The site on this PAS domain-containing protein from Rhodospirillales posed a mixed chemical problem. A binder had to cover aliphatic and aromatic side chains spread over helices, strands and loops, while giving the charged and hydroxyl groups among them a partner or access to water.

Target sequence: MVHISTIGQKLYSNYMIDSSLDWLPDGATFPVARQEGDIALCRSPVCLELVRYWQGLAARSGGRPEWGQVRLIDLYKIATFLAVKDVIDDGTDFRNRFWGTGLTDALGFEGTNKRISAYEPASMRDAVHQRYTRIARTGLPEMLRGYIASMPGHEHVPFELVHLPLWGEGEGVRQIISAYQFGFVAEADED

Starting minibinder, 63 residues: NEYIEKVKKLKNSKELKELVKKYKKEEYDKSSDEEREEFLFKGLIFAGENGDSDEEASVLKDF

The predicted pose of the binder on its target:
Amino acid sequence: MVHISTIGQKLYSNYMIDSSLDWLPDGATFPVARQEGDIALCRSPVCLELVRYWQGLAARSGGRPEWGQVRLIDLYKIATFLAVKDVIDDGTDFRNRFWGTGLTDALGFEGTNKRISAYEPASMRDAVHQRYTRIARTGLPEMLRGYIASMPGHEHVPFELVHLPLWGEGEGVRQIISAYQFGFVAEADED
Amino acid sequence: NEYIEKVKKLKNSKELKELVKKYKKEEYDKSSDEEREEFLFKGLIFAGENGDSDEEASVLKDF
Repeated sequence: MVHISTIGQKLYSNYMIDSSLDWLPDGATFPVARQEGDIALCRSPVCLELVRYWQGLAARSGGRPEWGQVRLIDLYKIATFLAVKDVIDDGTDFRNRFWGTGLTDALGFEGTNKRISAYEPASMRDAVHQRYTRIARTGLPEMLRGYIASMPGHEHVPFELVHLPLWGEGEGVRQIISAYQFGFVAEADED
Repeated sequence: NEYIEKVKKLKNSKELKELVKKYKKEEYDKSSDEEREEFLFKGLIFAGENGDSDEEASVLKDF
């Protein structure tokens, strides 16, 4: 039985996948970013729920919420669409500490305990690595929108994603918590 | 540990409550922090997927 997602109007019609992207064997899928920006641009209900939660923690922590303050039970309704990465190897790599099953279903990739350095294809790995490195270095949240792709002419599920930094007991970002909403297509923002 | 695998087999919120209670009584104190966290994470995934109410999911709060 073929797995077909009905989320979003652009599913299964993405013939614009660049042939220069690395192709994964066996039809595996991966996210392709199209837009990055400030979390003020975030619109999806799943991502907004995480953003509001994080902002509440930030208000009580001088703008630098810590992983120890996060209670995932407070987010259980969206937990299947969450990921948490540990910053490891002195900020040069990242490992999934939490990986929601909704991410596995949508992305076709089980990320639990995986390191970004082991992601495939290399083009996606490098893009994700650069993005997470930037967030860990700057401490600035980021929002992304994009689509899921497997190969030219296959599945095109739109998504919104947010990345929010969490500090350790030292001076640095030690985790990054993320939420995805799949099937989300934002209306064009005015201006 | 075997409790983490049992979470994957849960069918309803009653089973989750019973499994959490049994885990806390029998295995929690001898589990590593990593094992406790993994059990909690699997339980949260179940509660989210199962559509648990806040009260049903609350069994995980004291964890």

Every structure and binding outcome here was predicted from a modelled interface, and none was measured. Each mutation was made in the binder, on the best design so far.

## Design 1: L60→V

Binder L60, in helix 4, rested against target I73. Compared with the starting design, the L60→V variant ranked far lower for predicted binding. No reliable bound pose emerged. Valine is shorter and branches next to the backbone, so leucine's shape or greater preference for helices may have mattered.

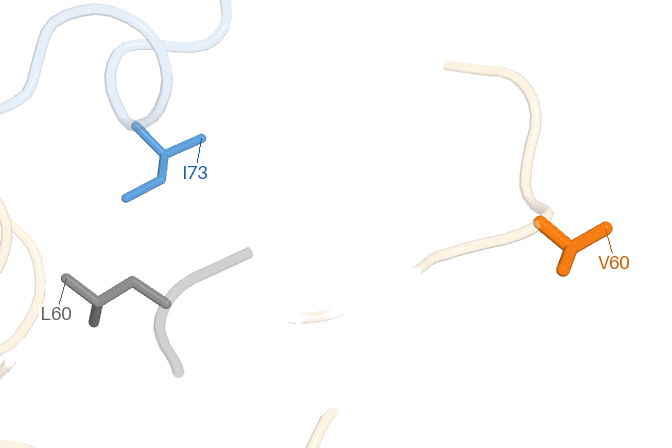
L60→V laid onto the earlier pose beside target I73, with the old side chain gray, the new one orange and the target blue. These views use one predicted model apiece and draw its polar contacts as dashes; a bond that most other predictions lack is treated as absent in the text.

## Design 2: F41→M

Binder F41, in helix 3, nestled among target W67, L72, R97 and F98. When F41→M was introduced, predicted binding was greatly weakened. The variant could not be placed with confidence. Methionine is hydrophobic too, but its flexible chain probably could not replace a broad, rigid ring.

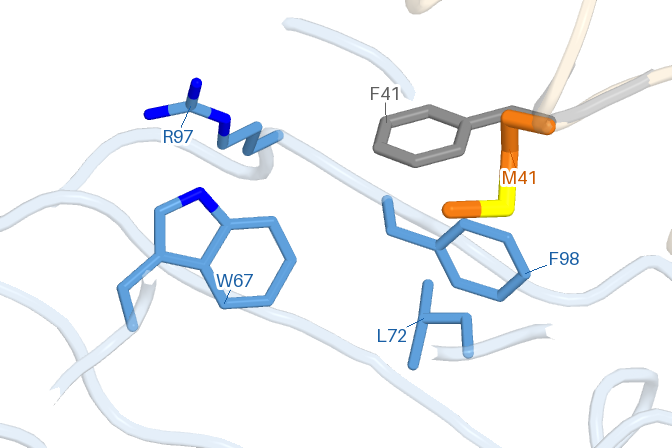
F41→M laid onto the earlier pose, with target W67, L72, R97 and F98.

## Design 3: K61→E

Binder K61, in the closing loop, touched target I73 and made a backbone hydrogen bond with target R71. The K61→E variant was predicted to bind far worse. Its placement was uncertain. Glutamate keeps the same backbone groups, so the reversed charge or shorter hydrocarbon stem was the likelier cause.

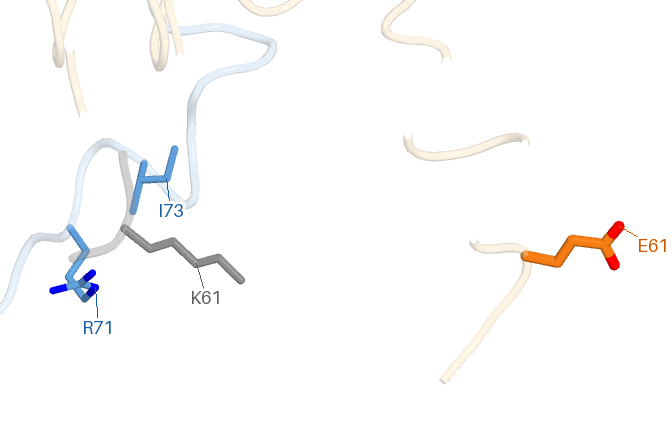
K61→E laid onto the earlier pose, with target R71 and I73.

## Design 4: L60→F

An aromatic ring replaced the binder leucine lying against target I73. The L60→F substitution sharply reduced predicted affinity. Again there was no dependable pose. Since both smaller and larger hydrophobic residues had fared badly, shape seemed to count for more than greasiness here.

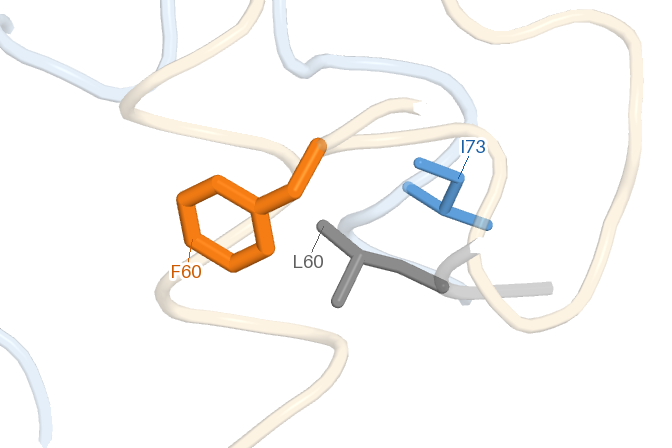
L60→F laid onto the earlier pose, with target I73.

## Design 5: E37→R

Binder E37, in helix 3, formed a salt bridge with target R97. Set against the best design so far, still the starting sequence, E37→R ranked far lower for predicted binding. No convincing complex was found. The mutation presumably replaced an attraction with repulsion between two arginines.

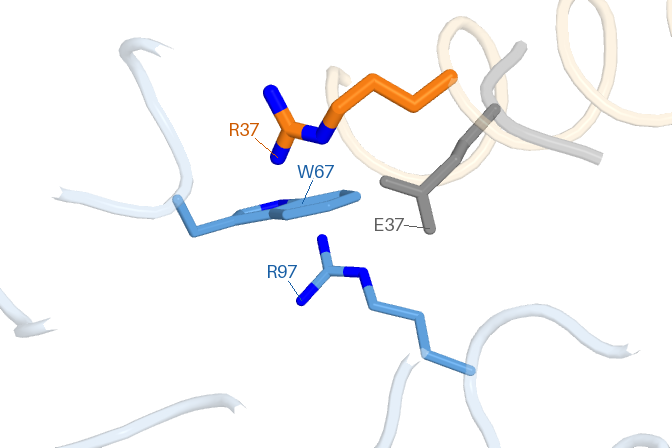
E37→R laid onto the earlier pose, with target W67 and R97.

## Design 6: E49→T

Binder E49, in helix 3, leaned on target T80 and hydrogen-bonded to target T101. With E49→T introduced, modelled binding was weakened. Threonine only grazed those residues, and binder D52, S53 and D54 lost their backbone hydrogen bonds to target Y76. The shorter side chain probably lacked the reach to steady this stretch of the interface.

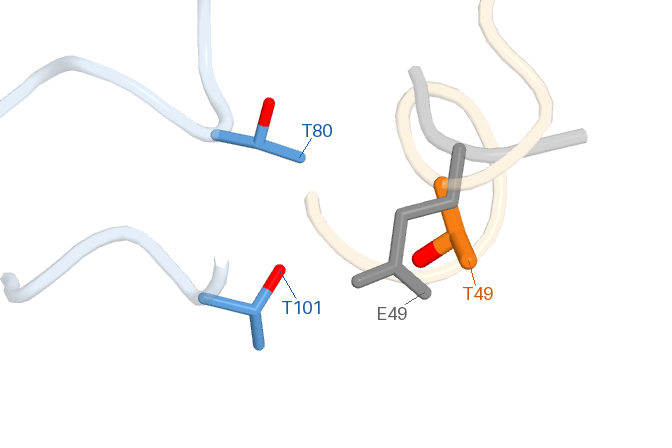
E49→T, with target T80 and T101.

## Design 7: F41→N

A small polar amide replaced the binder ring that contacted target W67, L72, R97 and F98. The F41→N variant was expected to bind far worse. It had no trustworthy pose. Together with the methionine result, this suggested that the patch favored a large aromatic surface.

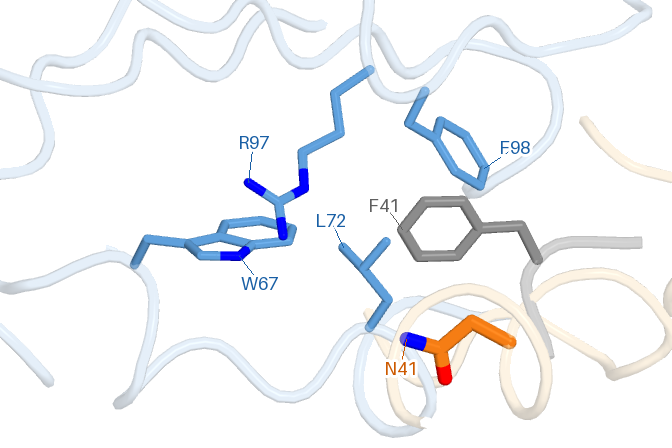
F41→N laid onto the earlier pose, with target W67, L72, R97 and F98.

## Design 8: I45→V

Binder I45, in helix 3, pressed against target F98 and T101. The I45→V substitution greatly enhanced predicted affinity, and this became the best design so far.

V45 contacted target A79, T80 and T101. Binder E37 gained packing against target F98, binder F41 traded target L72 and R97 for A79 and W99, and binder L60 eased off target I73. Removing a single carbon may have let helix 3 settle into a better fit, shifting contacts well beyond the mutation.

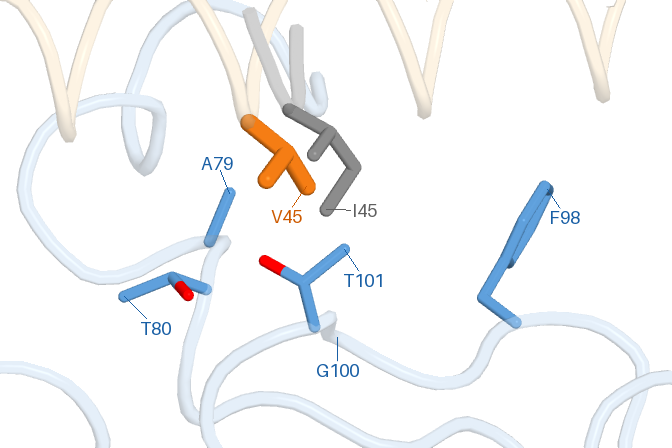
I45→V, with target A79, T80, F98, G100 and T101.

## Design 9: I4→L

Binder I4, in helix 1, had no lasting contact with the target. Benchmarked against the best design so far, now carrying V45, the I4→L variant ranked far lower for predicted binding. Leucine made no stable contact either, so the interface did not explain the loss. The binder's own packing may have been disturbed.

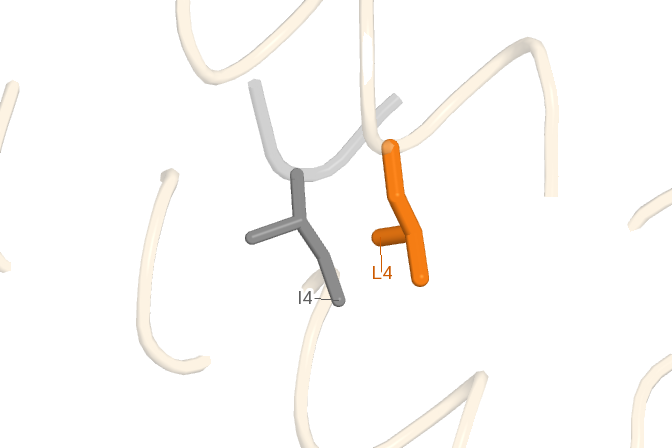
I4→L, with no target residue close enough to draw.

## Design 10: D52→M

Binder D52, in the loop between helices 3 and 4, made a backbone hydrogen bond with target Y76. When D52→M was introduced, predicted binding improved, and M52 was carried forward with V45.

The backbone bond survived, and binder A47 came into contact with target Y76. Target T101 lost its packing with binder V45 and its hydrogen bond with binder E49. The methionine side chain gained no contact of its own, so the benefit was probably indirect, perhaps through a change in how the loop sat.

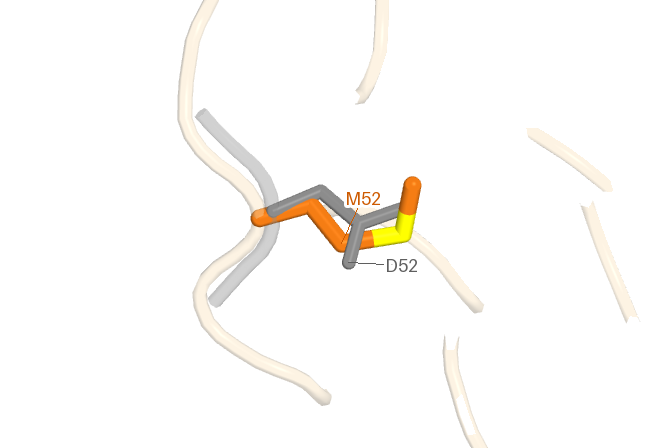
D52→M, with no target residue close enough to draw.

## Design 11: A57→V

Binder A57, in helix 4, lay against target Y76. The A57→V variant was predicted to bind about equally well and was not kept. Valine reached target I73 as well as Y76. However, Y76 lost its packing with binder A47 and its backbone bond with binder S53, while binder D54 lost its salt bridge to target K77. The gains and losses plausibly cancelled.

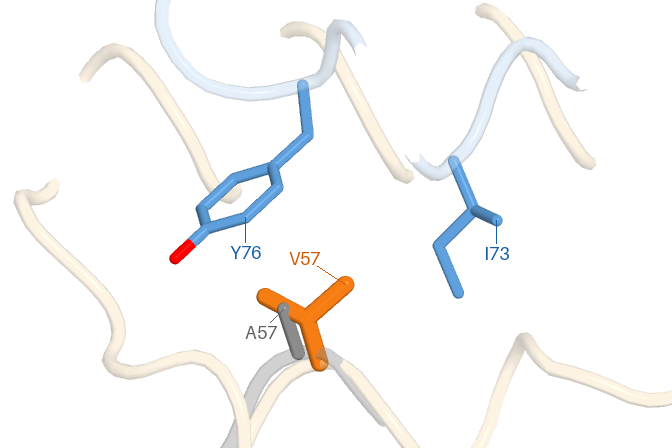
A57→V, with target I73 and Y76.

## Design 12: L44→I

Binder L44, in helix 3, sat against target L72, I73 and Y76. The L44→I substitution was roughly neutral for computed affinity, so leucine stayed. Isoleucine had the same partners. Binder F41 exchanged target A79 for L72, binder L60 regained target I73, and binder A47 left target Y76. This patch apparently accommodated either isomer through small adjustments.

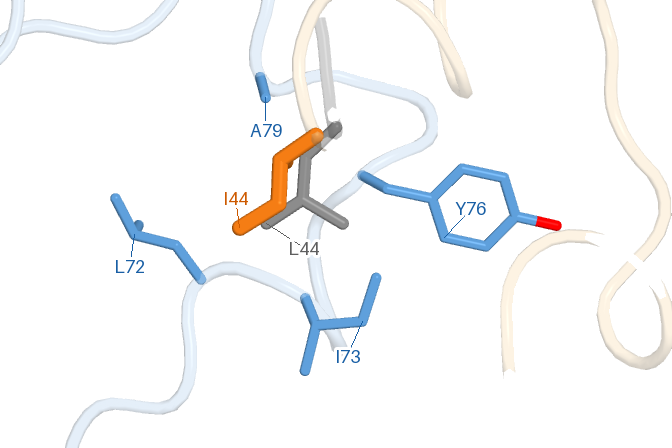
L44→I, with target L72, I73, Y76 and A79.

## Design 13: E34→D

Binder E34, in helix 3, made no persistent target contact. Compared with the best design so far, E34→D ranked about equally for predicted binding and was set aside. Aspartate formed a salt bridge with target R97. That arginine already paired with binder E37, and an extra ion pair may barely have repaid the cost of shedding water.

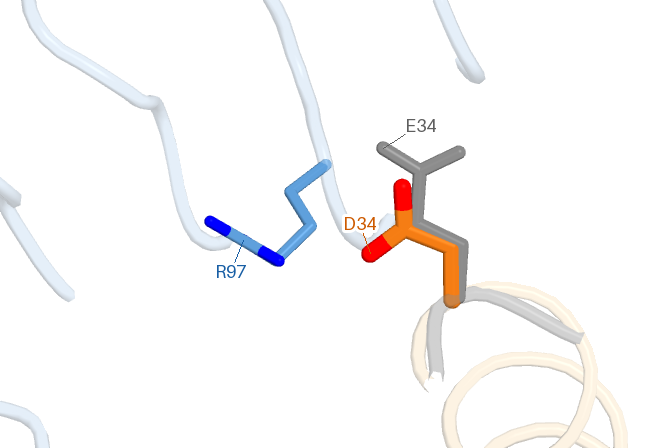
E34→D, with target R97.

## Design 14: D29→P

Binder D29, in helix 2, did not consistently touch the target. Introducing D29→P left predicted binding essentially unchanged, and aspartate was retained. Proline found no regular partner on the target either. Although proline often disrupts helices, this position seemed to tolerate it.

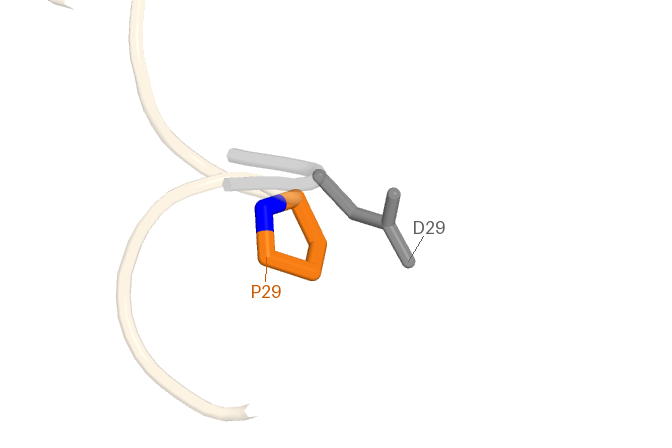
D29→P, with no target residue close enough to draw.

## Design 15: L60→W

Binder L60 by now only brushed target I73. The L60→W variant was predicted to bind far worse. Tryptophan did pack against I73, and binder V45 and E49 recovered their contacts with target T101. However, target Y76 lost its packing with binder A47 and its backbone bond with binder S53.

The same losses had accompanied the neutral A57→V, so contacts did not fully explain the drop. As with valine and phenylalanine, the altered shape may have unsettled helix 4.

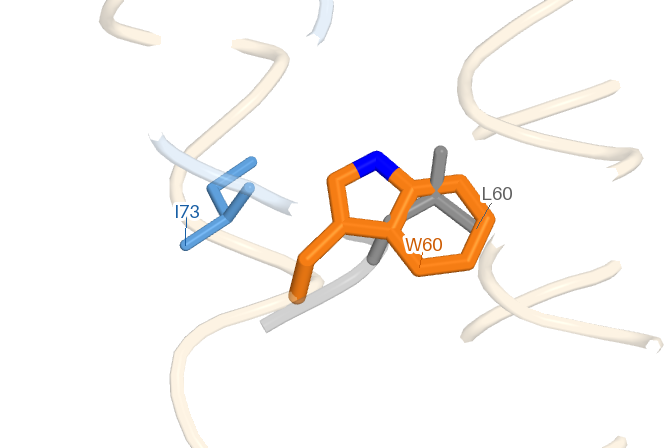
L60→W, with target I73.

## The final design and what the target favored

The best design overall carried I45→V and D52→M. It ranked far above the start for predicted binding, and its interface was modelled with confidence.

Final sequence: NEYIEKVKKLKNSKELKELVKKYKKEEYDKSSDEEREEFLFKGLVFAGENGMSDEEASVLKDF

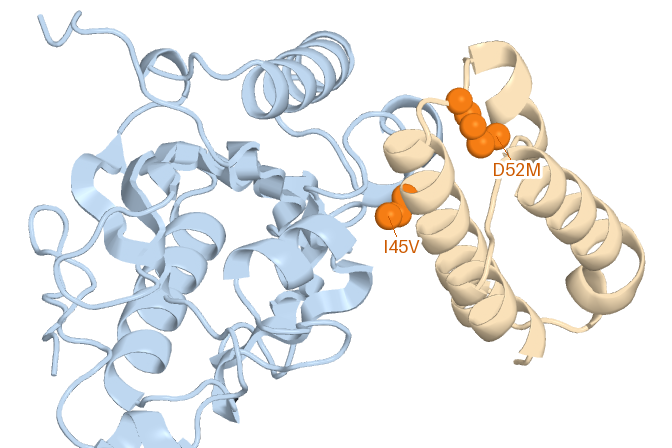
The whole final complex, with the target pale blue, the binder pale orange and the side chains that differ from the start as orange spheres.

The predictions favored a hydrophobic face on binder helix 3. Position 41 called for an aromatic ring, which ended against target A79, F98, W99 and G100. Position 44 accepted leucine or isoleucine against target L72, I73 and Y76. Position 45 did better with compact valine than with isoleucine, fitting beside target A79 and T80.

Around that face, they favored an acid at binder position 37 for target R97, a long polar glutamate at 49 for target T80, and lysine at 61 alongside target I73. Target Y76 was held by binder A47 and A57 and by backbone hydrogen bonds from binder residues 52 to 54, with methionine preferred over aspartate at 52. Binder D54 also hydrogen-bonded to that tyrosine and paired with target K77.

The predictions argued against removing the binder's ring at 41, reversing the charge at 37 or 61, shortening E49 to threonine, or exchanging L60 for valine or an aromatic residue. Even I4→L, with no steady target contact, was costly. Added contacts alone did not ensure better predicted binding, and the large gain came from a slightly smaller side chain.